Substitutions in a nanobody against the Rho-GAP domain of gacII

The target was the Rho-GAP domain of the Rho GTPase-activating protein gacII from Dictyostelium discoideum.

Target sequence: TTIVKIGTPKNVVLLTKWLDANGAIKEEGVFRVNGNTTTMEQIKKNFSQGKDDLTKYTSADIHSMAGCLKFILRELPEPIFTWDFYPIFIKIQCLQDESRKLFFLKMLIHGLPYTSRTLVFQLFGFLSKFSVHQDQNKMTPKNLATVFAPNVLRPKKEEDNFQLMNNQDSIGVIETLIEEFQYIS

Starting nanobody, numbered sequentially along the chain: QVQLVESGGGLVQPGGSLRLSCAASGSIFSRRPHGWYRQAPGKQRELVAHITLTGVPYYADSVKGRFTISRDNAKNTVYLQMNSLKPEDTAVYYCNEGRLGSSRGGGGGGGGYESWGQGTQVTVSS

In silico complex, binder last:
């Protein structure tokens, strides 16, 4: 039996498409509510065996798929925003001029390597739709940013793990990308 | 320091219209995202409408199709056009000016970096 890495761009795209098709946008607490551990482990195991058919899962599995998406993003060989760009994103977030901050964020996103840039547009286009439906799903841009930032925008050094979980600047970057996605893309 | 002054509230019959204005003293601050919130007696303040820095609007489900948020950058003013008003729209309406990615200090646009007006009363009654 061949075991493959599950942190791949393909699997990120598969999970976002499944969530779109199965009503996640209207699911209360999606990405915050924990999924079923058994189901999540089965999904991860199937991906590790190259089995990517998600057709047997239904809307009852939304929280499990949402949890898998966060896990897959963290398991990418490099975070989608890359190791090298992390400190640059943080410096931009600290700027006082809001228009300049937004412009530099856009330029930095468009300067990402092709695969990273493509995933960022796909993921944040997906997430921005959730914020439009926050009356139903109860997930504001800040709520989404809080749960996604540690999985996608993090430093390379190990001593920063504790600060990464509480890094308000990383959360601010992600929140901005969700709120201003039309401008960024 | 940003100062926000709401106006345009008042008493109106059901089905009527009002236009709220929020004047911002923004000559020393960048253009920022803005929102309108409302608070009825005994209830928590709720988001009614929001407009991003780049002009993309959001509306609560309860007001979609009836309310329109807009902004005039030349006048540093944010508007809320309220049509087809209902008694349940009765509340004090507050204007808010936020910052991009203001996650510091908790939810709702990062409390310590946002500015609020004093509010304007809207009463929908026959």
């Amino acid at each position: 039996t061949t075991i493959v890495k599950i942190g791949t761009p393909k699997n990120v795209v598969l999970l976002t498409k499944w969530l779109d098709a199965n009503g996640a946008i209207k699911e209360e607490g999606v990405f915050r509510v924990n999924g079923n551990t058994t189901t999540m482990e089965q999904i991860k195991k199937n991906f590790s065996q190259g089995k990517d058919d998600l057709t047997k899962y239904t809307s009852a599995d939304i929280h499990s798929m949402a949890g898998c998406l966060k896990f897959i993003l963290r398991e990418l060989p490099e975070p989608i925003f890359t190791w090298d760009f992390y400190p640059i994103f943080i410096k931009i977030q600290c700027l006082q001029d809001e228009s300049r901050k937004l412009f530099f964020l856009k330029m930095l996103i468009h300067g990402l390597p092709y695969t990273s840039r493509t995933l960022v547009f796909q993921l944040f286009g997906f997430l921005s739709k959730f914020s439009v439906h926050q009356d139903q799903n109860k997930m504001t841009p800040k709520n989404l940013a809080t749960v996604f930032a540690p999985n996608v925008l993090r430093p390379k050094k190990e001593e920063d793990n504790f600060q990464l979980m509480n890094n308000q600047d990383s959360i601010g970057v992600i929140e901005t990308l969700i709120e201003e996605f039309q401008y960024i893309s | 320091q940003v100062q926000l002054v709401e106006s345009g509230g008042g008493l109106v019959q059901p089905g009527g219209s009002l236009r709220l204005s929020c004047a911002a003293s923004g000559s020393i601050f960048s253009r920022r995202p803005h929102g309108w919130y409302r608070q009825a007696p005994g209830k928590q303040r709720e988001l009614v409408a929001h407009i991003t820095l780049t002009g993309v609007p959001y509306y609560a489900d309860s007001v979609k199709g009836r309310f329109t948020i807009s902004r005039d950058n030349a006048k540093n003013t944010v508007y809320l056009q309220m049509n087809s008003l209902k008694p349940e729209d009765t509340a004090v309406y507050y204007c808010n000016e936020g910052r991009l990615g203001s996650s510091r200090g908790g939810g709702g646009g990062g409390g310590g970096y946002e500015s609020w007006g004093q509010g304007t009363q809207v009463t929908v009654s026959s």

Every structure and binding outcome described here was predicted by computation, not measured.

The first step was L53M in CDR2, where the binder's Leu53 rested against the target's Glu98 and Leu102 and hydrogen-bonded to Glu180 through its backbone. Predicted binding was weaker, and the starting design remained the reference, the best design so far. The variant had no reliable placement on the target, so contacts could not explain the result.

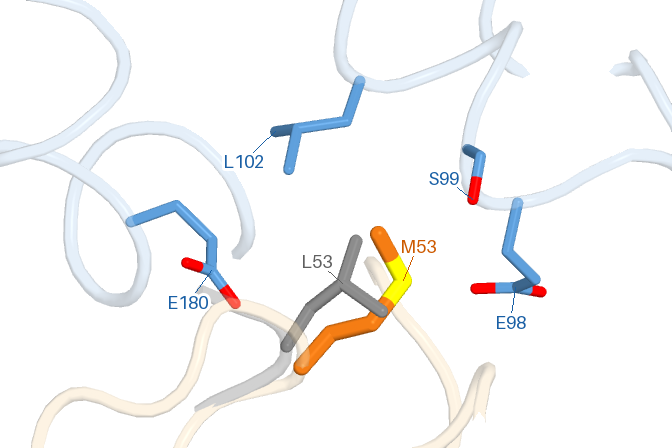
L53M near target Glu98, Leu102 and Glu180, with the old side chain in gray, the new one in orange and target residues in blue. Here and below, any dashes link polar atoms that lie close in one sampled model; only those that persist from model to model count as bonds in the text.

R104P replaced a CDR3 arginine that only grazed the target's Gln168 and Asp169. It ranked worse, with no dependable pose. Since there was little contact to lose, proline's restriction of the loop backbone was the likelier cause.

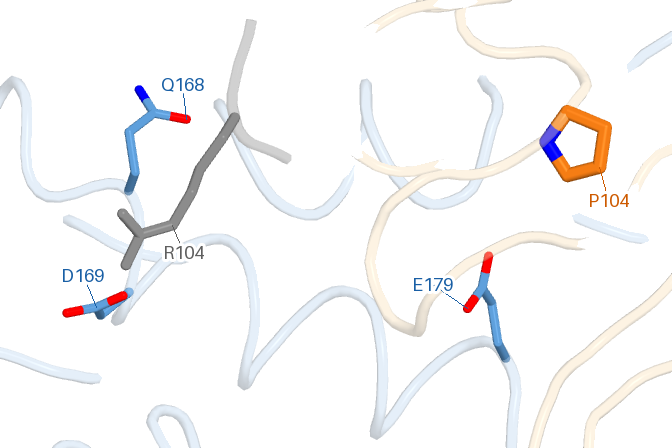
R104P with target Gln168, Asp169 and Glu179.

T54A changed a CDR2 threonine that hydrogen-bonded to the target's Glu180 and lay against Tyr183. The modelled interaction got weaker, and the binder's position became uncertain. Alanine has no hydroxyl and less bulk, so it probably gave up both the bond and the fit.

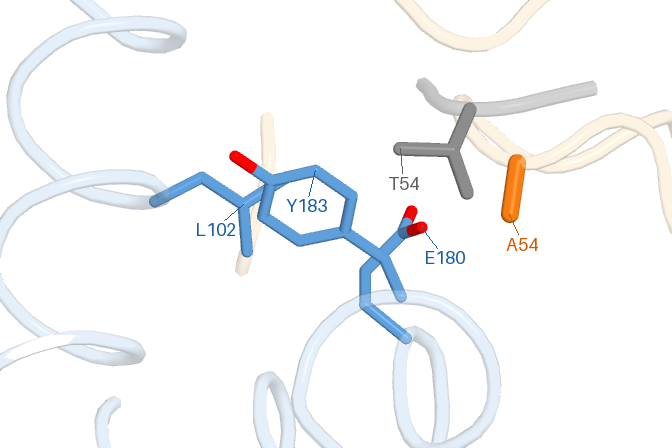
T54A with target Leu102, Glu180 and Tyr183.

Next came S103Y, at a CDR3 serine whose backbone hydrogen-bonded to the target's Lys142. It was predicted to impair binding and gave no convincing complex. A backbone bond needs no particular side chain, but the ring may have been too large to let the loop lie close.

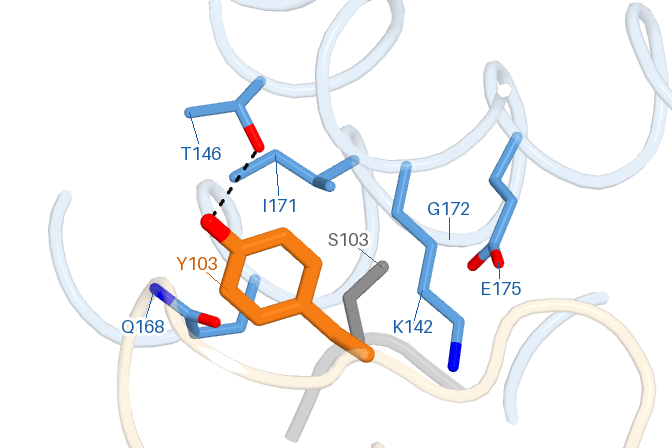
S103Y with target Lys142, Ile171 and Glu175.

S103W put tryptophan at that same serine beside the target's Lys142. It ranked worse, again without a trustworthy pose. Together, the two aromatics suggested that this position had little room.

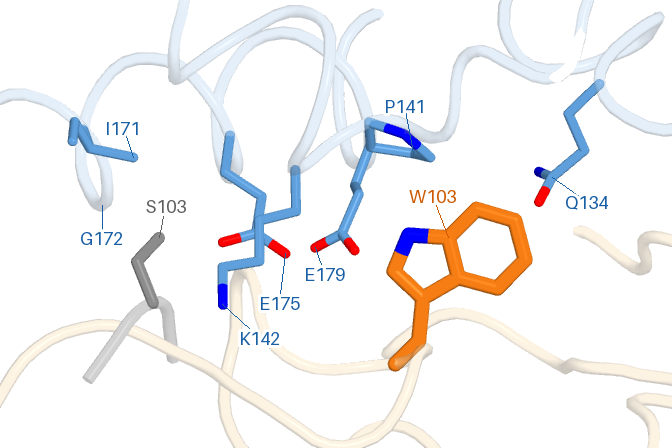
S103W with target Pro141, Lys142 and Glu175.

G105A added a methyl group to a CDR3 glycine that had no consistent contact with the target. Predicted binding was weaker and the docking unresolved. Contacts offered no explanation, though the loop may have needed glycine's backbone freedom.

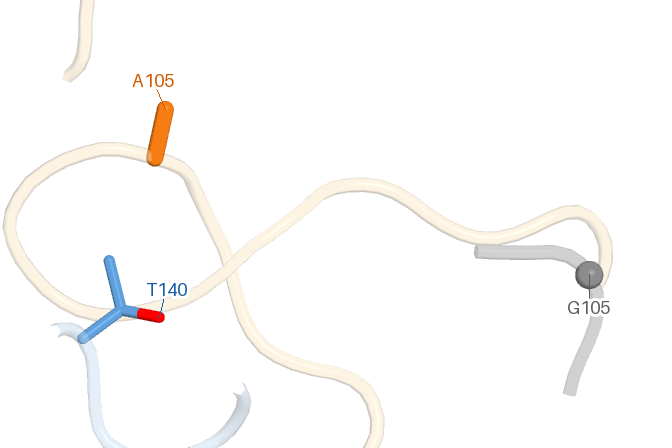
G105A with target Thr140.

P33K+T52N changed the binder's Pro33 in CDR1, which had no stable contact, and Thr52 in CDR2, which brushed the target's Glu179 and Glu180. The modelled interaction got stronger, and this design became the reference. Lys33 formed salt bridges with Glu175 and Glu179, while Asn52 hydrogen-bonded to the backbone of Glu179 and to Glu180, against which it also lay. A positive charge and an amide donor both plausibly suited this acidic helical surface, but the step could not apportion the gain between them.

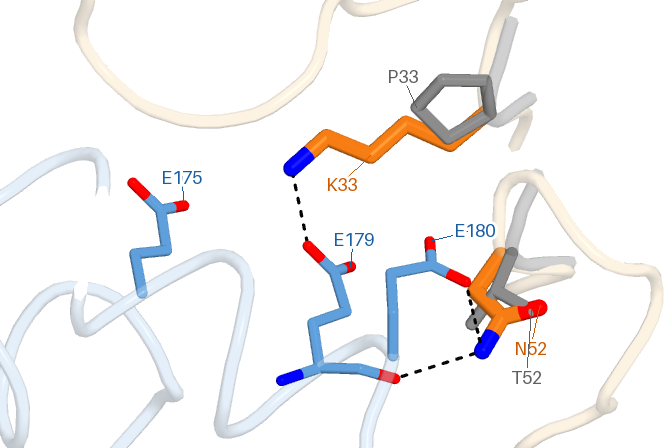
P33K+T52N with target Glu175, Glu179 and Glu180.

In the new reference, the binder's Arg104 formed a salt bridge with the target's Asp169, and R104Q removed its charge. The substitution was predicted to be tolerated, with no gain, and was not kept. Gln104 only skimmed Gln168, which suggested that the salt bridge was worth little.

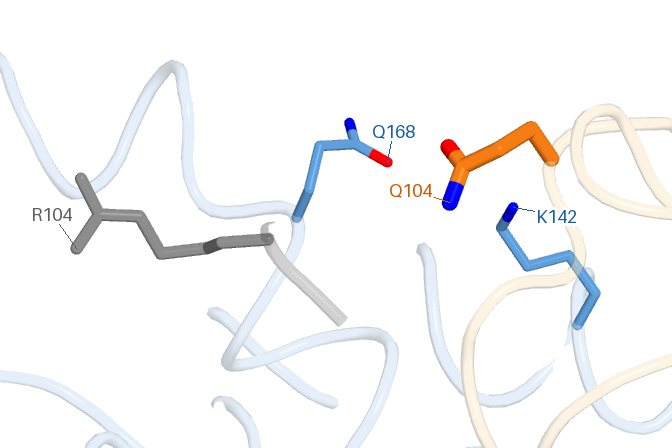
R104Q with target Lys142 and Gln168.

L53F put a ring in place of the binder's Leu53, which now touched the target's Leu102 and still made its backbone bond to Glu180. The variant ranked about the same, so leucine stayed. Phe53 kept those contacts and reached Glu98 and Ser99, but the binder's Arg99 lost its hydrogen bond to the backbone of Gln96, and Gly101 lost its bond to Thr176. The local gain and the CDR3 losses may have cancelled.

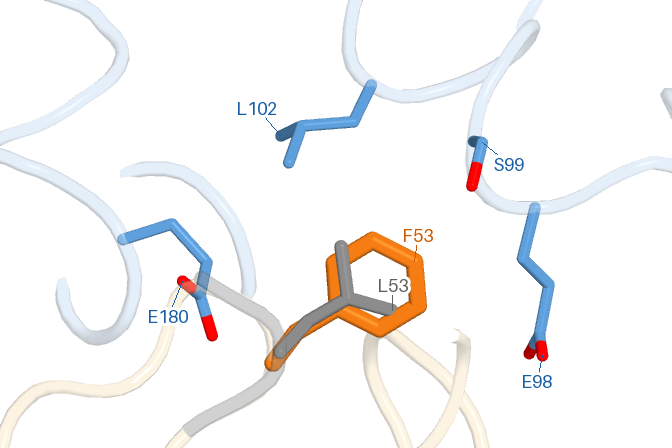
L53F with target Glu98, Ser99, Leu102 and Glu180.

R104T exchanged the arginine paired with the target's Asp169 for a short, branched residue. Predicted binding was essentially unchanged, and the reference stood. Thr104 had only a glancing contact with Lys142, so side-chain length seemed as dispensable here as charge.

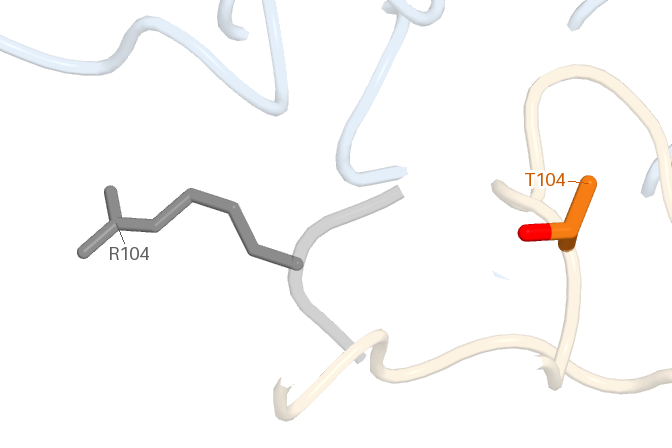
R104T in close-up, with no target residue near enough to be drawn.

G101V altered the CDR3 glycine whose backbone hydrogen-bonded to the target's Thr176. It ranked far worse, and no credible binding mode emerged. Where the main chain comes so close to a target helix, a branched side chain would probably clash or distort the loop.

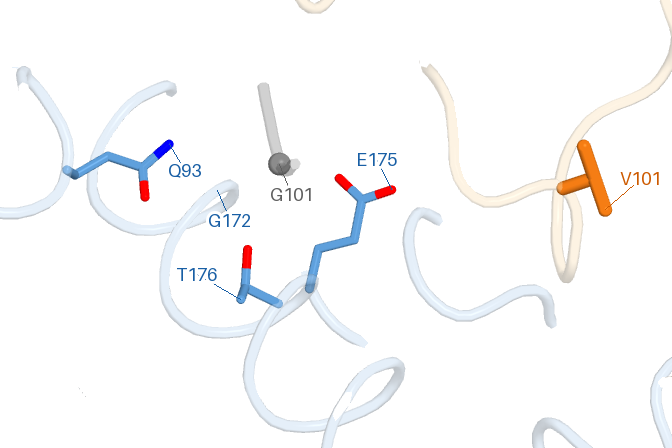
G101V with target Gln93, Gly172, Glu175 and Thr176.

K33V replaced the binder lysine that bridged the target's Glu175 and Glu179. It was predicted to be severely damaging and left the complex poorly defined. Valine could neither reach nor neutralize those carboxylates. Because Asn52 was still present, the result argued that the lysine itself mattered in this reference.

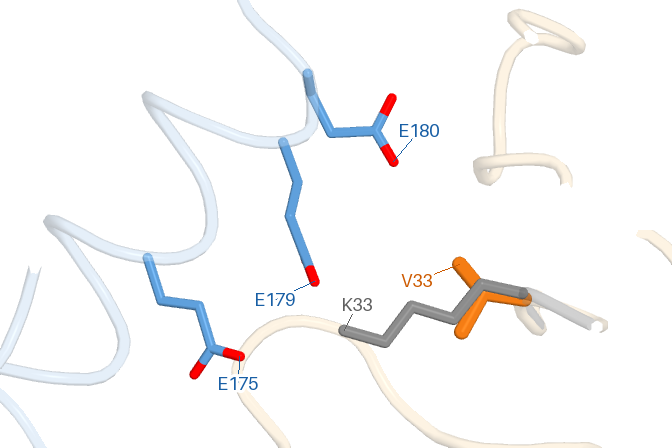
K33V with target Glu175, Glu179 and Glu180.

R104H placed an imidazole where the binder's arginine met the target's Asp169. The modelled interaction hardly changed, and arginine was retained. His104 made only marginal contact with Gln93, Gln168 and Asp169, consistent with a peripheral position that was largely indifferent to its side chain, proline apart.

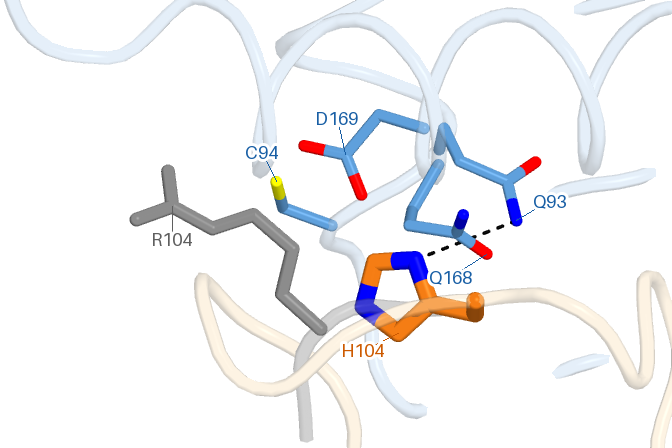
R104H with target Gln93, Gln168 and Asp169.

R99Y changed a CDR3 arginine that lay along the target's Glu98, formed a salt bridge with it and hydrogen-bonded to the backbone of Gln96. It was predicted to impair binding and was set aside. Tyr99 still leaned on Glu98 but made neither polar interaction, so the charged guanidinium group appeared to matter beyond simple surface contact.

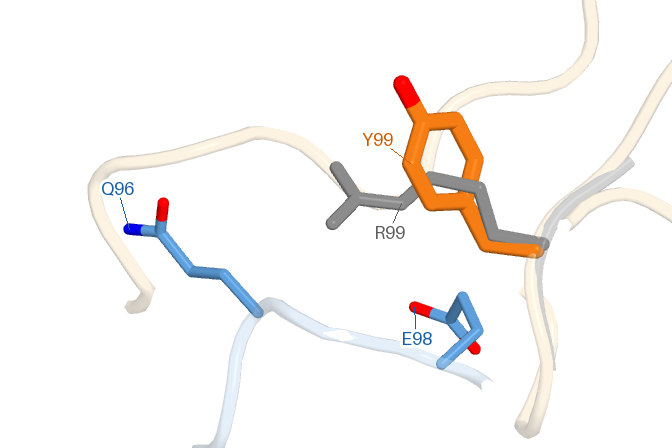
R99Y with target Gln96 and Glu98.

T54Y enlarged the binder threonine that held the target's Glu180 through both backbone and side chain and sat against Tyr183. Predicted binding was much weaker, with no reliable pose. Tyrosine has a hydroxyl too, but carries it much farther out on a bulky ring. Taken with alanine, this suggested a need for a small side chain with a donor close to the backbone.

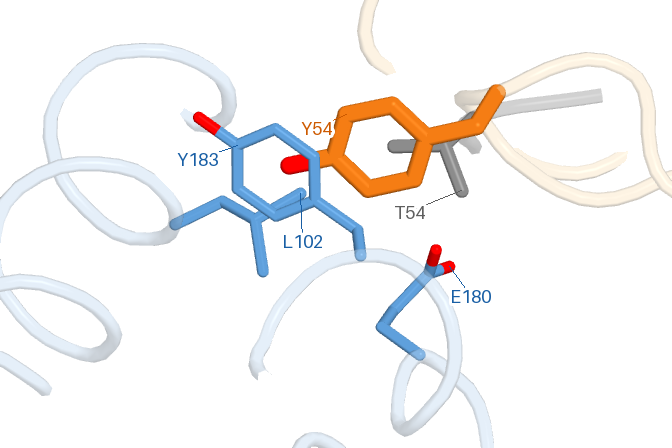
T54Y with target Leu102, Glu180 and Tyr183.

Y58R replaced a CDR2 tyrosine that contacted the target's Val132 and Gln134 and hydrogen-bonded to Asp135. The variant ranked better and became the reference. Arg58 traded those contacts for a salt bridge with Glu179, and the binder's Ser103 gained a hydrogen bond to Glu175. More positive charge at the acidic patch was apparently worth more than the ring's contacts.

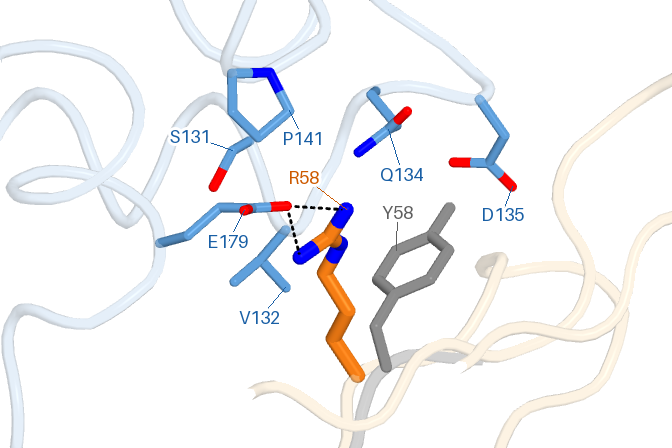
Y58R with target Val132, Gln134, Asp135 and Glu179.

L53M was then tried on this reference, in which the binder's Leu53 touched the target's Glu98 and bonded through its backbone to Glu180. It was predicted to improve binding and was carried forward. Met53 kept the bond and spread over Glu98, Ser99 and Leu102. In CDR3, however, Arg99 lost its close packing with Glu98, and Leu100 lost its backbone bond to Glu98 and its contact with the target's Lys101. The same substitution had ranked worse in the starting design, so methionine's flexible reach perhaps helped only once Lys33, Asn52 and Arg58 were anchoring the binder.

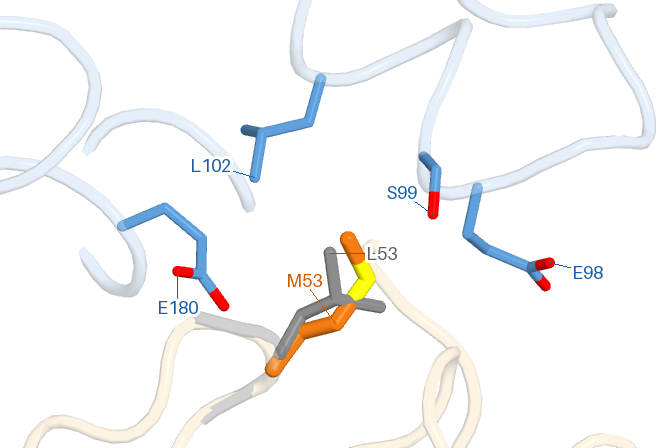
L53M with target Glu98, Ser99, Leu102 and Glu180.

R31Q changed a CDR1 arginine that formed a salt bridge with Asp97 in a target loop. Predicted binding was stronger, making this variant the reference. Gln31 hydrogen-bonded to Asp97, Ser99 and the backbone of Glu98, and nestled against the latter two residues. The binder's Arg99 regained its packing with Glu98, while Arg32 lost a salt bridge to Glu98 and Ala60 lost contact with Asp135. A shorter amide that both donates and accepts hydrogen bonds probably fitted this loop-to-helix junction better than the long cation.

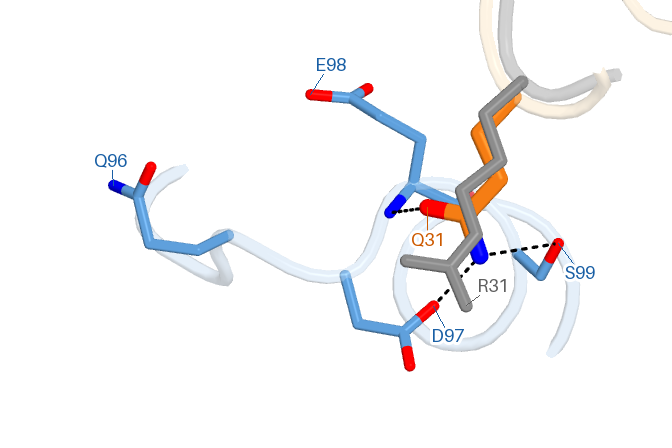
R31Q with target Asp97, Glu98 and Ser99.

That design was the best of the run. It carried R31Q+P33K+T52N+L53M+Y58R, ranked far better than the start and had a confidently predicted interface, in which Arg58 also touched the target's Ser131 and Pro141 and hydrogen-bonded to Gln134.

Final sequence: QVQLVESGGGLVQPGGSLRLSCAASGSIFSQRKHGWYRQAPGKQRELVAHINMTGVPRYADSVKGRFTISRDNAKNTVYLQMNSLKPEDTAVYYCNEGRLGSSRGGGGGGGGYESWGQGTQVTVSS

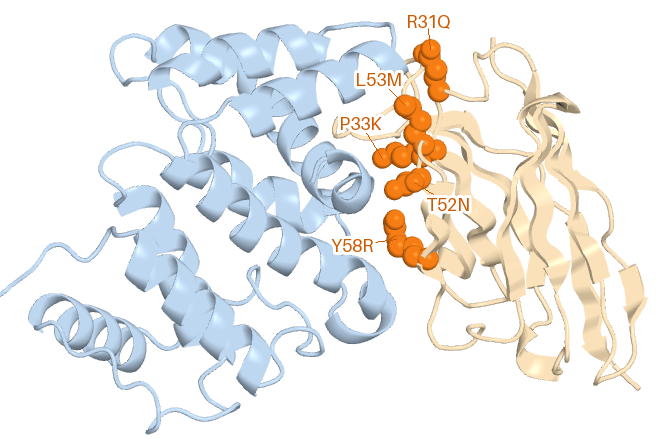
The final complex, with the target in pale blue, the binder in pale orange and the side chains that differ from the start as orange spheres.

The predictions favored a binder that met the target's acidic helical patch with long cations and short hydrogen-bond donors: Lys33 for Glu175 and Glu179, Arg58 for Glu179, and Asn52 and Thr54 for Glu180. Around target residues 96 to 102, they favored the binder's Arg99 against Glu98, a neutral amide at position 31 and, once the acidic patch was engaged, a flexible hydrophobic methionine at 53. The binder's Leu100 lay against Glu98, Leu102, Thr176 and Glu180, linking the two regions, but was never varied. Positive charge was not a universal benefit, since position 31 ranked better without it and position 104 about the same.

The predictions argued against removing the charge at binder position 33 or 99, shrinking or greatly enlarging Thr54, and placing aromatics at 103. They also favored a compact, flexible CDR3, with glycines kept at 101 and 105 and no proline at 104.